User: The target is a UvdE-family UV endonuclease from Paenibacillus, possibly a single domain of it: MTLENDDKTFTAQETLAVCQNLGVPMVLDIHHQWVNNDGEKPWELWSDILKTWQGNLAQADATLDQPLPPKIHVSSPKSPTELRSHADGVEVAPLLAFLREIAPYTPALDVMIEAKSKDTALFDLMKDLSNFSEEGVKILSEASVEVLA

The starting design is a 70-residue minibinder: RLRVRLAYLVRSKVRSRASLRRMRRRIERRARRRFPRARAARIYEVRIRPGDGDDDDGFWVDFWVMIEPA

Where does it sit?

Model: The binder's first strand forms backbone hydrogen bonds with two target segments, P107 to I113 and A143 to V147, while its side chains reach the target helices carrying L99 and L122. The binder's helix meets target D119 and F123, and its other strands lie near target K71, H73 and M112. All structures and binding changes here are computed predictions, not measurements. Each mutant is compared with the incumbent, the best design so far.

User: Binder A38, in a loop, only grazes target E142. What does A38T do?

Model: Predicted binding is about the same, so the starting design remains the incumbent. Threonine rests more fully against E142, but this peripheral contact seems to add little.

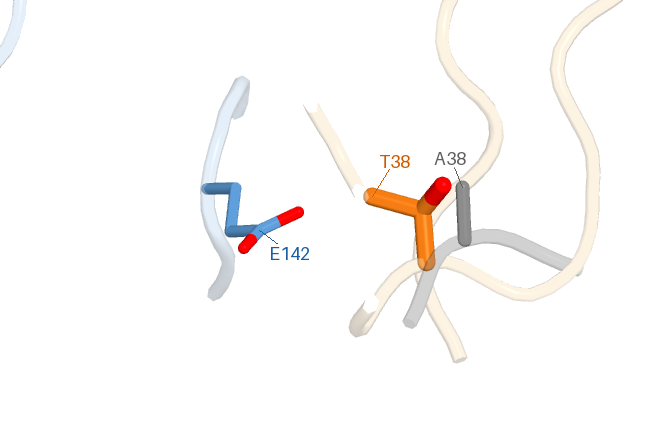
A38T beside target E142, with the old side chain gray, the new one orange and target residues blue. Dashes in these pictures mark polar contacts in a single prediction; the text follows the consensus of the predictions, so the two can differ.

User: What about Y8M/Y44Q? Y8, on the first strand, lies against target K118, D119 and L122, and Y44, on the second, against target M112.

Model: This mutant is a poorer predicted binder and is dropped. M8 keeps the same neighbors, whereas Q44 has no lasting target contact. Losing either aromatic surface could be responsible.

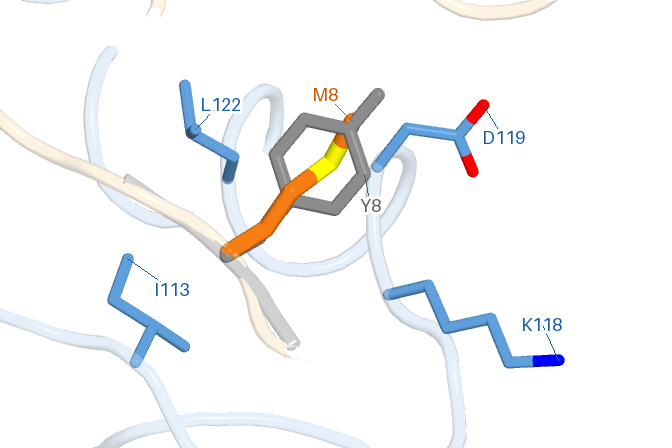
Y8M with target I113, K118, D119 and L122.

User: Binder loop residue F35 touches target L122, F123 and E142. How does F35V fare?

Model: Predicted affinity hardly moves, and F35 stays. The smaller valine loses L122, while binder R34 gains a hydrogen bond to target T120 and binder I67 reaches F123. Gains and losses may cancel.

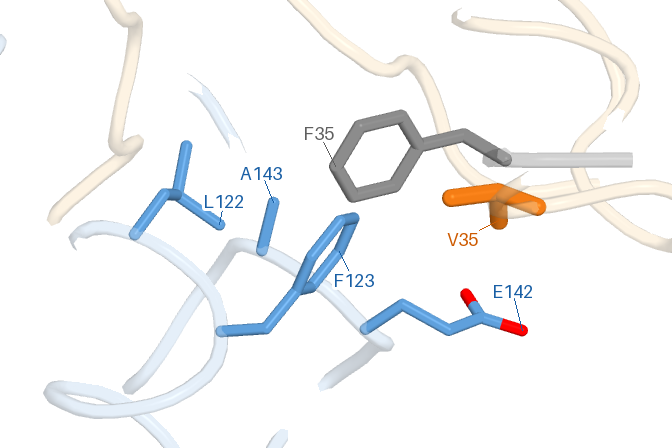
F35V with target L122, F123, E142 and A143.

User: On the binder's third strand, M66 rests on target D110. What happens with M66L?

Model: Predicted binding is stronger, and M66L becomes the incumbent. Leucine only brushes D110, and binder R5 now lies against that aspartate, already its salt-bridge partner. The bridge from binder E45 to target K71 disappears. Perhaps the shorter side chain leaves R5 room to settle.

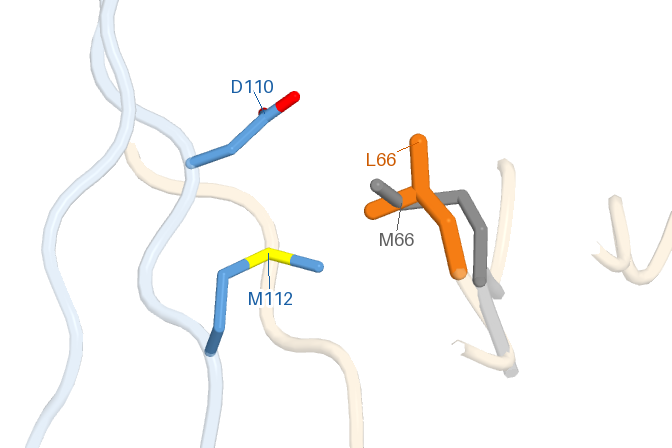
M66L with target D110 and M112.

User: On the same strand, W64 contacts target H73, M112 and E114. What about W64Y?

Model: Predicted binding is essentially unchanged, so the incumbent stands. Tyrosine keeps H73 and M112 but loses E114. Salt bridges form from binder E45 and R47 to target K71 and E4, respectively, possibly offsetting the smaller ring.

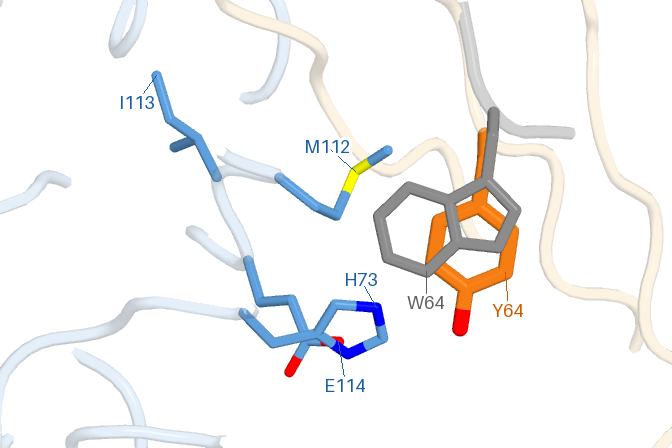
W64Y with target H73, M112, I113 and E114.

User: First-strand L6 sits among target V111, I113, L122, L125, M126 and A143. What does L6F do?

Model: It leaves predicted affinity about level and is not kept. The ring additionally reaches target L129 and V145, and the backbone bond to A143 holds. This hydrophobic pocket apparently accepts more bulk without rewarding it.

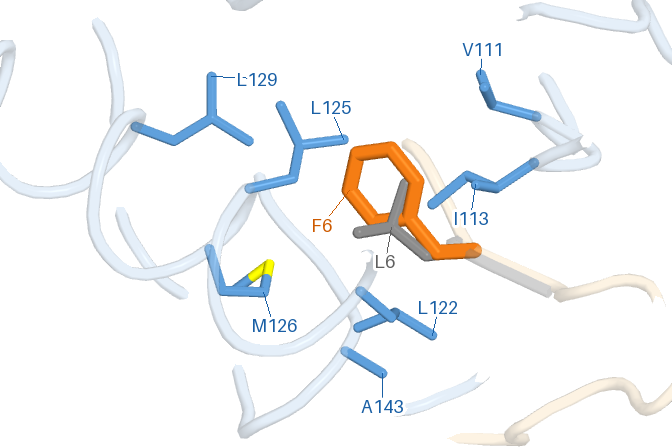
L6F among target V111, I113, L122, L125, M126 and L129.

User: And V10Q/F35N? First-strand V10 touches target K118, and F35 lies against target L122, F123 and E142.

Model: The pair is predicted to impair binding and is discarded. Q10 still meets K118, but N35 retains only F123, and binder L6, R34 and I67 also lose contacts. A polar amide may suit this largely nonpolar patch less well than the tolerated valine, although V10Q could contribute.

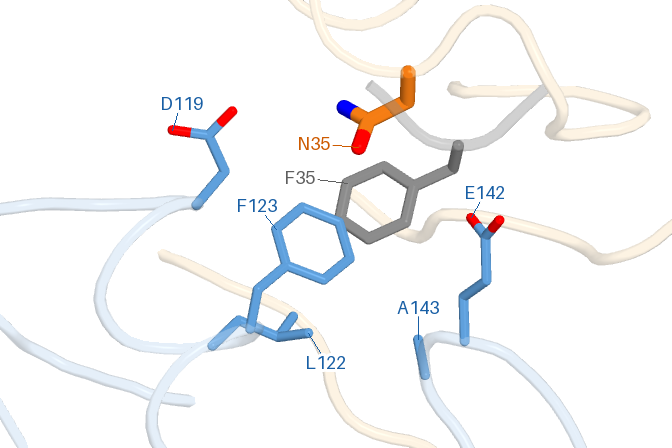
F35N with target D119, L122, F123, E142 and A143.

User: What about L6F/L9M? L6 occupies the hydrophobic pocket, and L9, further along the strand, touches target E114.

Model: There is no clear change in predicted binding, and neither substitution is kept. F6 again reaches target L129 and V145. M9 loses E114 but preserves its backbone bond to target I113, which may be what matters more here.

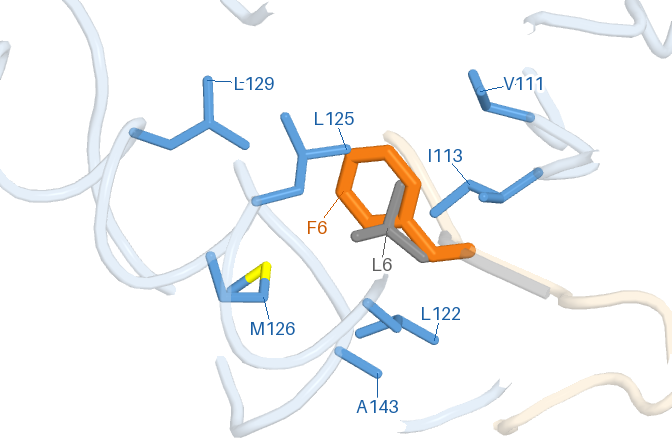
L6F with target V111, I113, L122, M126, L129 and A143.

User: Third-strand F59 makes no persistent contact with the target. What does F59Y do?

Model: Predicted affinity is similar, so F59 stays. Tyrosine does not engage the target either, which probably explains why its hydroxyl matters little.

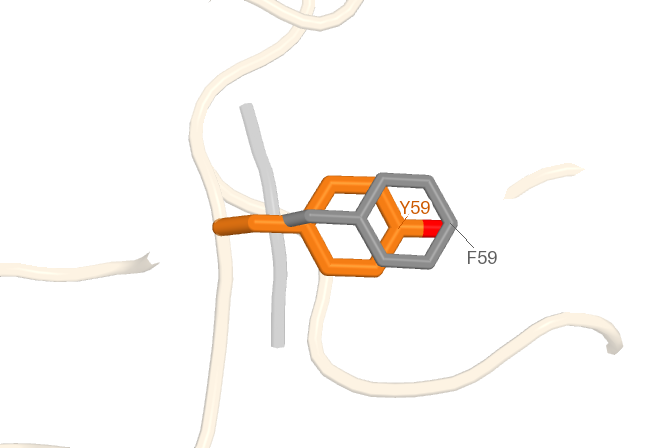
F59Y, with no target residue near enough to draw.

User: How does V4A/Y8H fare? On the first strand, V4 nestles among target L99, V111 and V145, while Y8 currently touches target K118 and D119.

Model: It is predicted to destabilize the complex, so the incumbent stands. A4 keeps its backbone bond to V145 but loses the hydrophobic packing. H8 meets K118, D119 and also target L122. A cavity left by alanine is a plausible cause, but the histidine's effect cannot be separated from it.

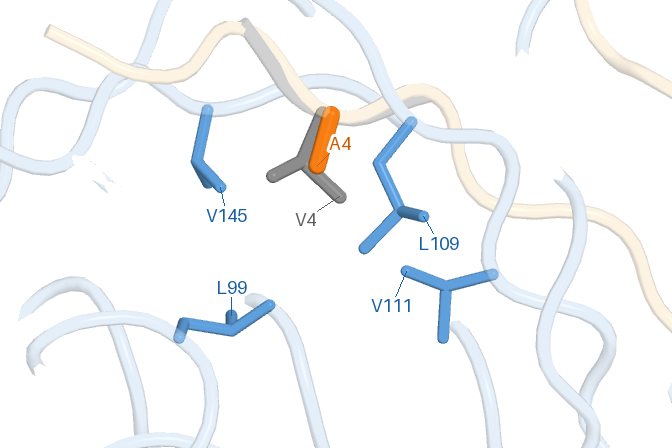
V4A with target L99, L109, V111 and V145.

User: What about A7G/W64Y? First-strand A7 touches target M112 and pairs with the backbone of target V111 and I113. W64 contacts target H73, M112 and E114.

Model: This mutant is a better predicted binder and becomes the incumbent, retaining M66L. G7 gives up M112 but keeps the backbone pairing. Y64 lies against H73 and M112 and now hydrogen bonds to E114. The salt bridges from binder E45 and R47 form too, but they also accompany W64Y alone, which is neutral. Glycine therefore seems necessary for the gain, by itself or together with tyrosine. Removing the methyl group may let the hydroxyl approach E114.

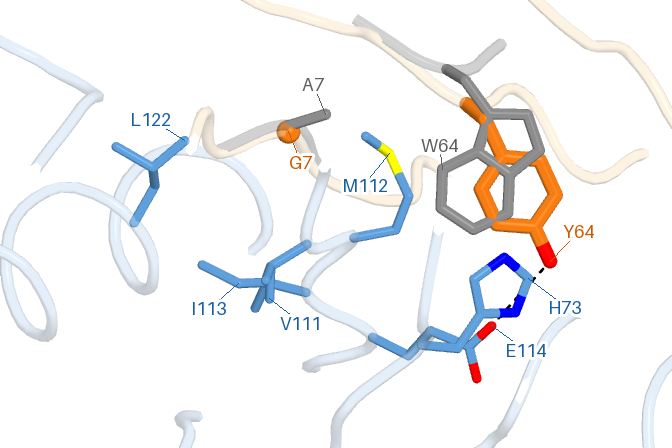
A7G and W64Y with target H73, V111, M112, I113 and E114.

User: Binder L6 now contacts target V111, L122, M126 and A143, and binder L66 contacts target D110 and M112. What does L6F/L66H do?

Model: Predicted binding stays about where it is, and both leucines remain. F6 adds target L95, I113, L125, L129 and V145, while H66 keeps M112 and loses D110. The substitutions could each be neutral or could offset one another.

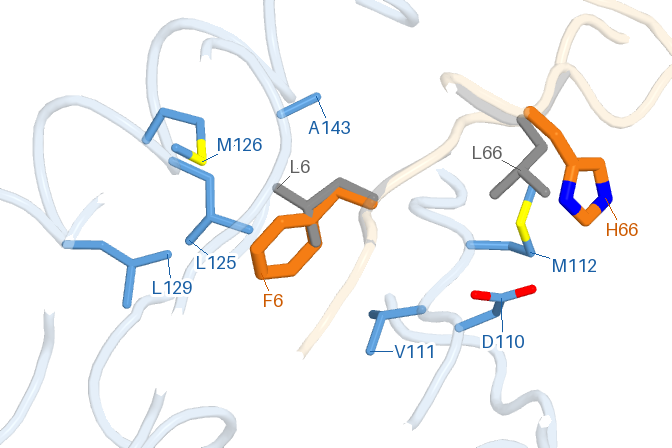
L6F and L66H with target D110, V111, M112, L125, M126 and L129.

User: At the binder's N terminus, R1 lies against target E146 and L148 and forms a salt bridge with E146. What about R1H?

Model: Predicted affinity is much the same, so R1 stays. Histidine keeps both neighbors without the salt bridge, suggesting that this terminal charge pair contributes little.

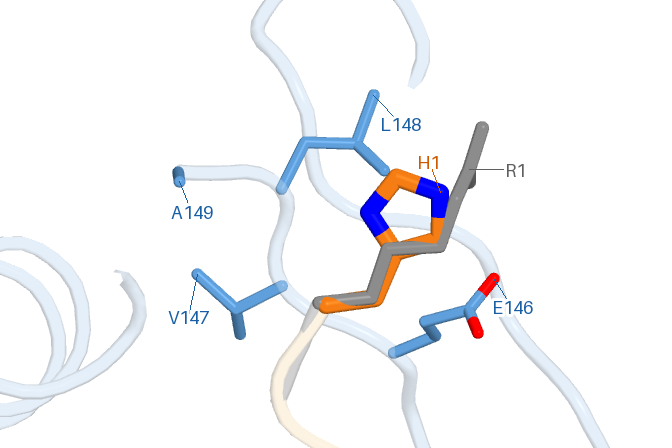
R1H with target E146, V147, L148 and A149.

User: And V4I, where the valine meets target L99, V111 and V145?

Model: The mutant is a comparable predicted binder and is not adopted. Isoleucine preserves those contacts and the backbone bond to V145. Either branched hydrophobic residue seems to fit, and both suit a strand.

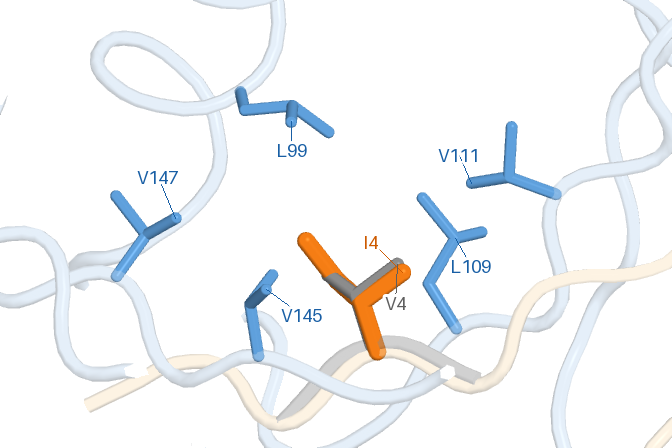
V4I with target L99, L109, V111, V145 and V147.

User: What does L6F do alone in this incumbent, where L6 touches target V111, L122, M126 and A143?

Model: It has no clear effect on predicted binding, and leucine stays. The ring again extends to target L95, I113, L125, L129 and V145, so leucine apparently fills the pocket well enough. This also suggests that L66H is roughly neutral in the earlier pair.

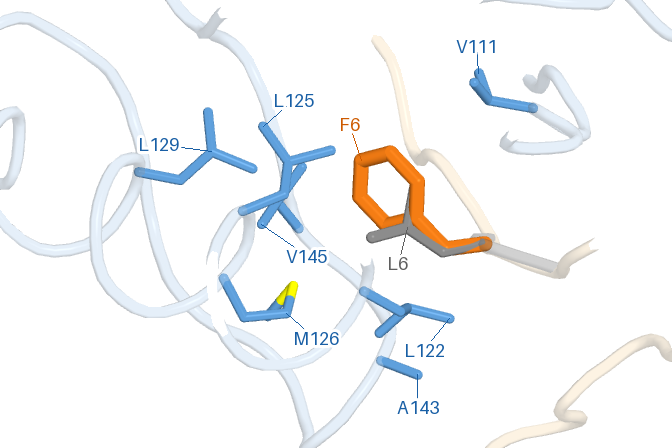
L6F with target V111, L122, L125, M126, L129 and V145.

User: Binder loop residue R37 makes only glancing contact with target E142. What about R37L?

Model: The complex is predicted to be about as stable, and R37 is retained. L37 hydrogen bonds to E142 through its backbone, as arginine does in the starting design, so the positive charge seems dispensable.

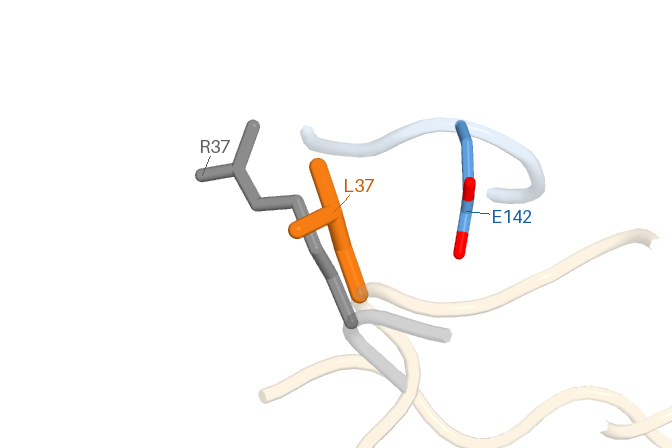
R37L beside target E142.

User: Second-strand Y44 has no consistent target contact in the incumbent. What does Y44F do?

Model: Predicted binding is neither clearly stronger nor weaker, so the incumbent stands. F44 settles against target K71 and M112, while binder L66 loses M112. One contact may simply replace another.

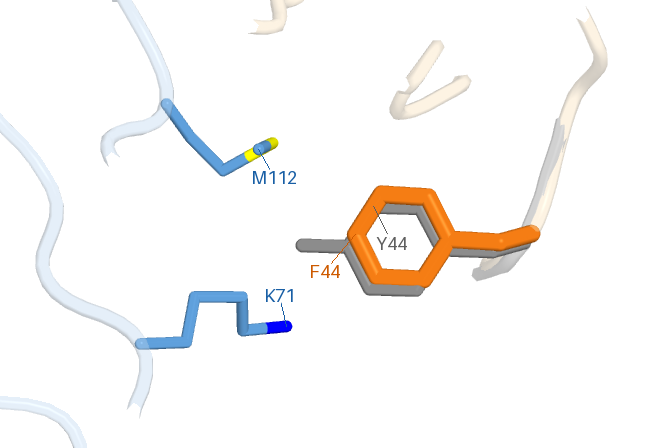
Y44F with target K71 and M112.

User: Which design comes out best overall?

Model: A7G/W64Y/M66L is a far better predicted binder than the starting design, and its interface is modelled with confidence. Its sequence is: RLRVRLGYLVRSKVRSRASLRRMRRRIERRARRRFPRARAARIYEVRIRPGDGDDDDGFWVDFYVLIEPA

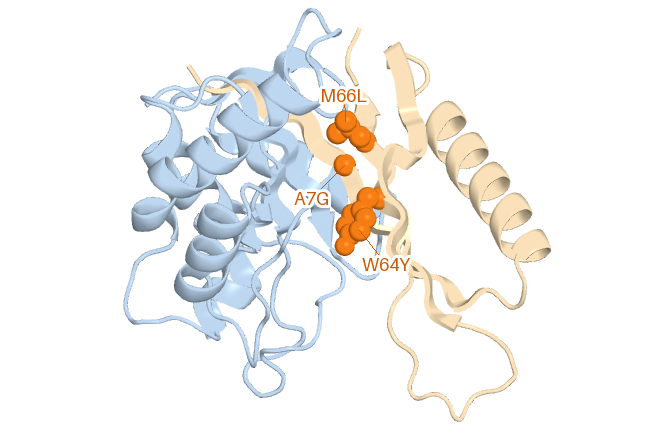
The final complex, with the target pale blue, the binder pale orange and side chains that differ from the start as orange spheres.

User: What does this target want from a binder?

Model: The predictions favor a strand, binder positions 2 to 9, that pairs with the target's backbone on both sides and places hydrophobic side chains at 2, 4 and 6. Valine or isoleucine serves at 4, and leucine is enough at 6, where phenylalanine adds contacts without raising predicted affinity. Binder Y8 and F35 cover the target helix around L122, while binder R5 pairs with target D110, and binder R30 and R34 with target D119.

The predicted gains cluster along target D110, M112 and E114. There the favored binder has leucine rather than methionine at 66, and glycine at 7 together with a tyrosine at 64 that can hydrogen bond to E114. The single substitutions at binder positions 1, 37, 38, 44 and 59 make little difference.

The predictions disfavor Y8M/Y44Q, V10Q/F35N and V4A/Y8H. Because these are pairs, no one substitution takes the blame, but the cautious course is to keep tyrosine at 8 and to avoid shrinking position 4 or placing polar amides at 10, 35 and 44.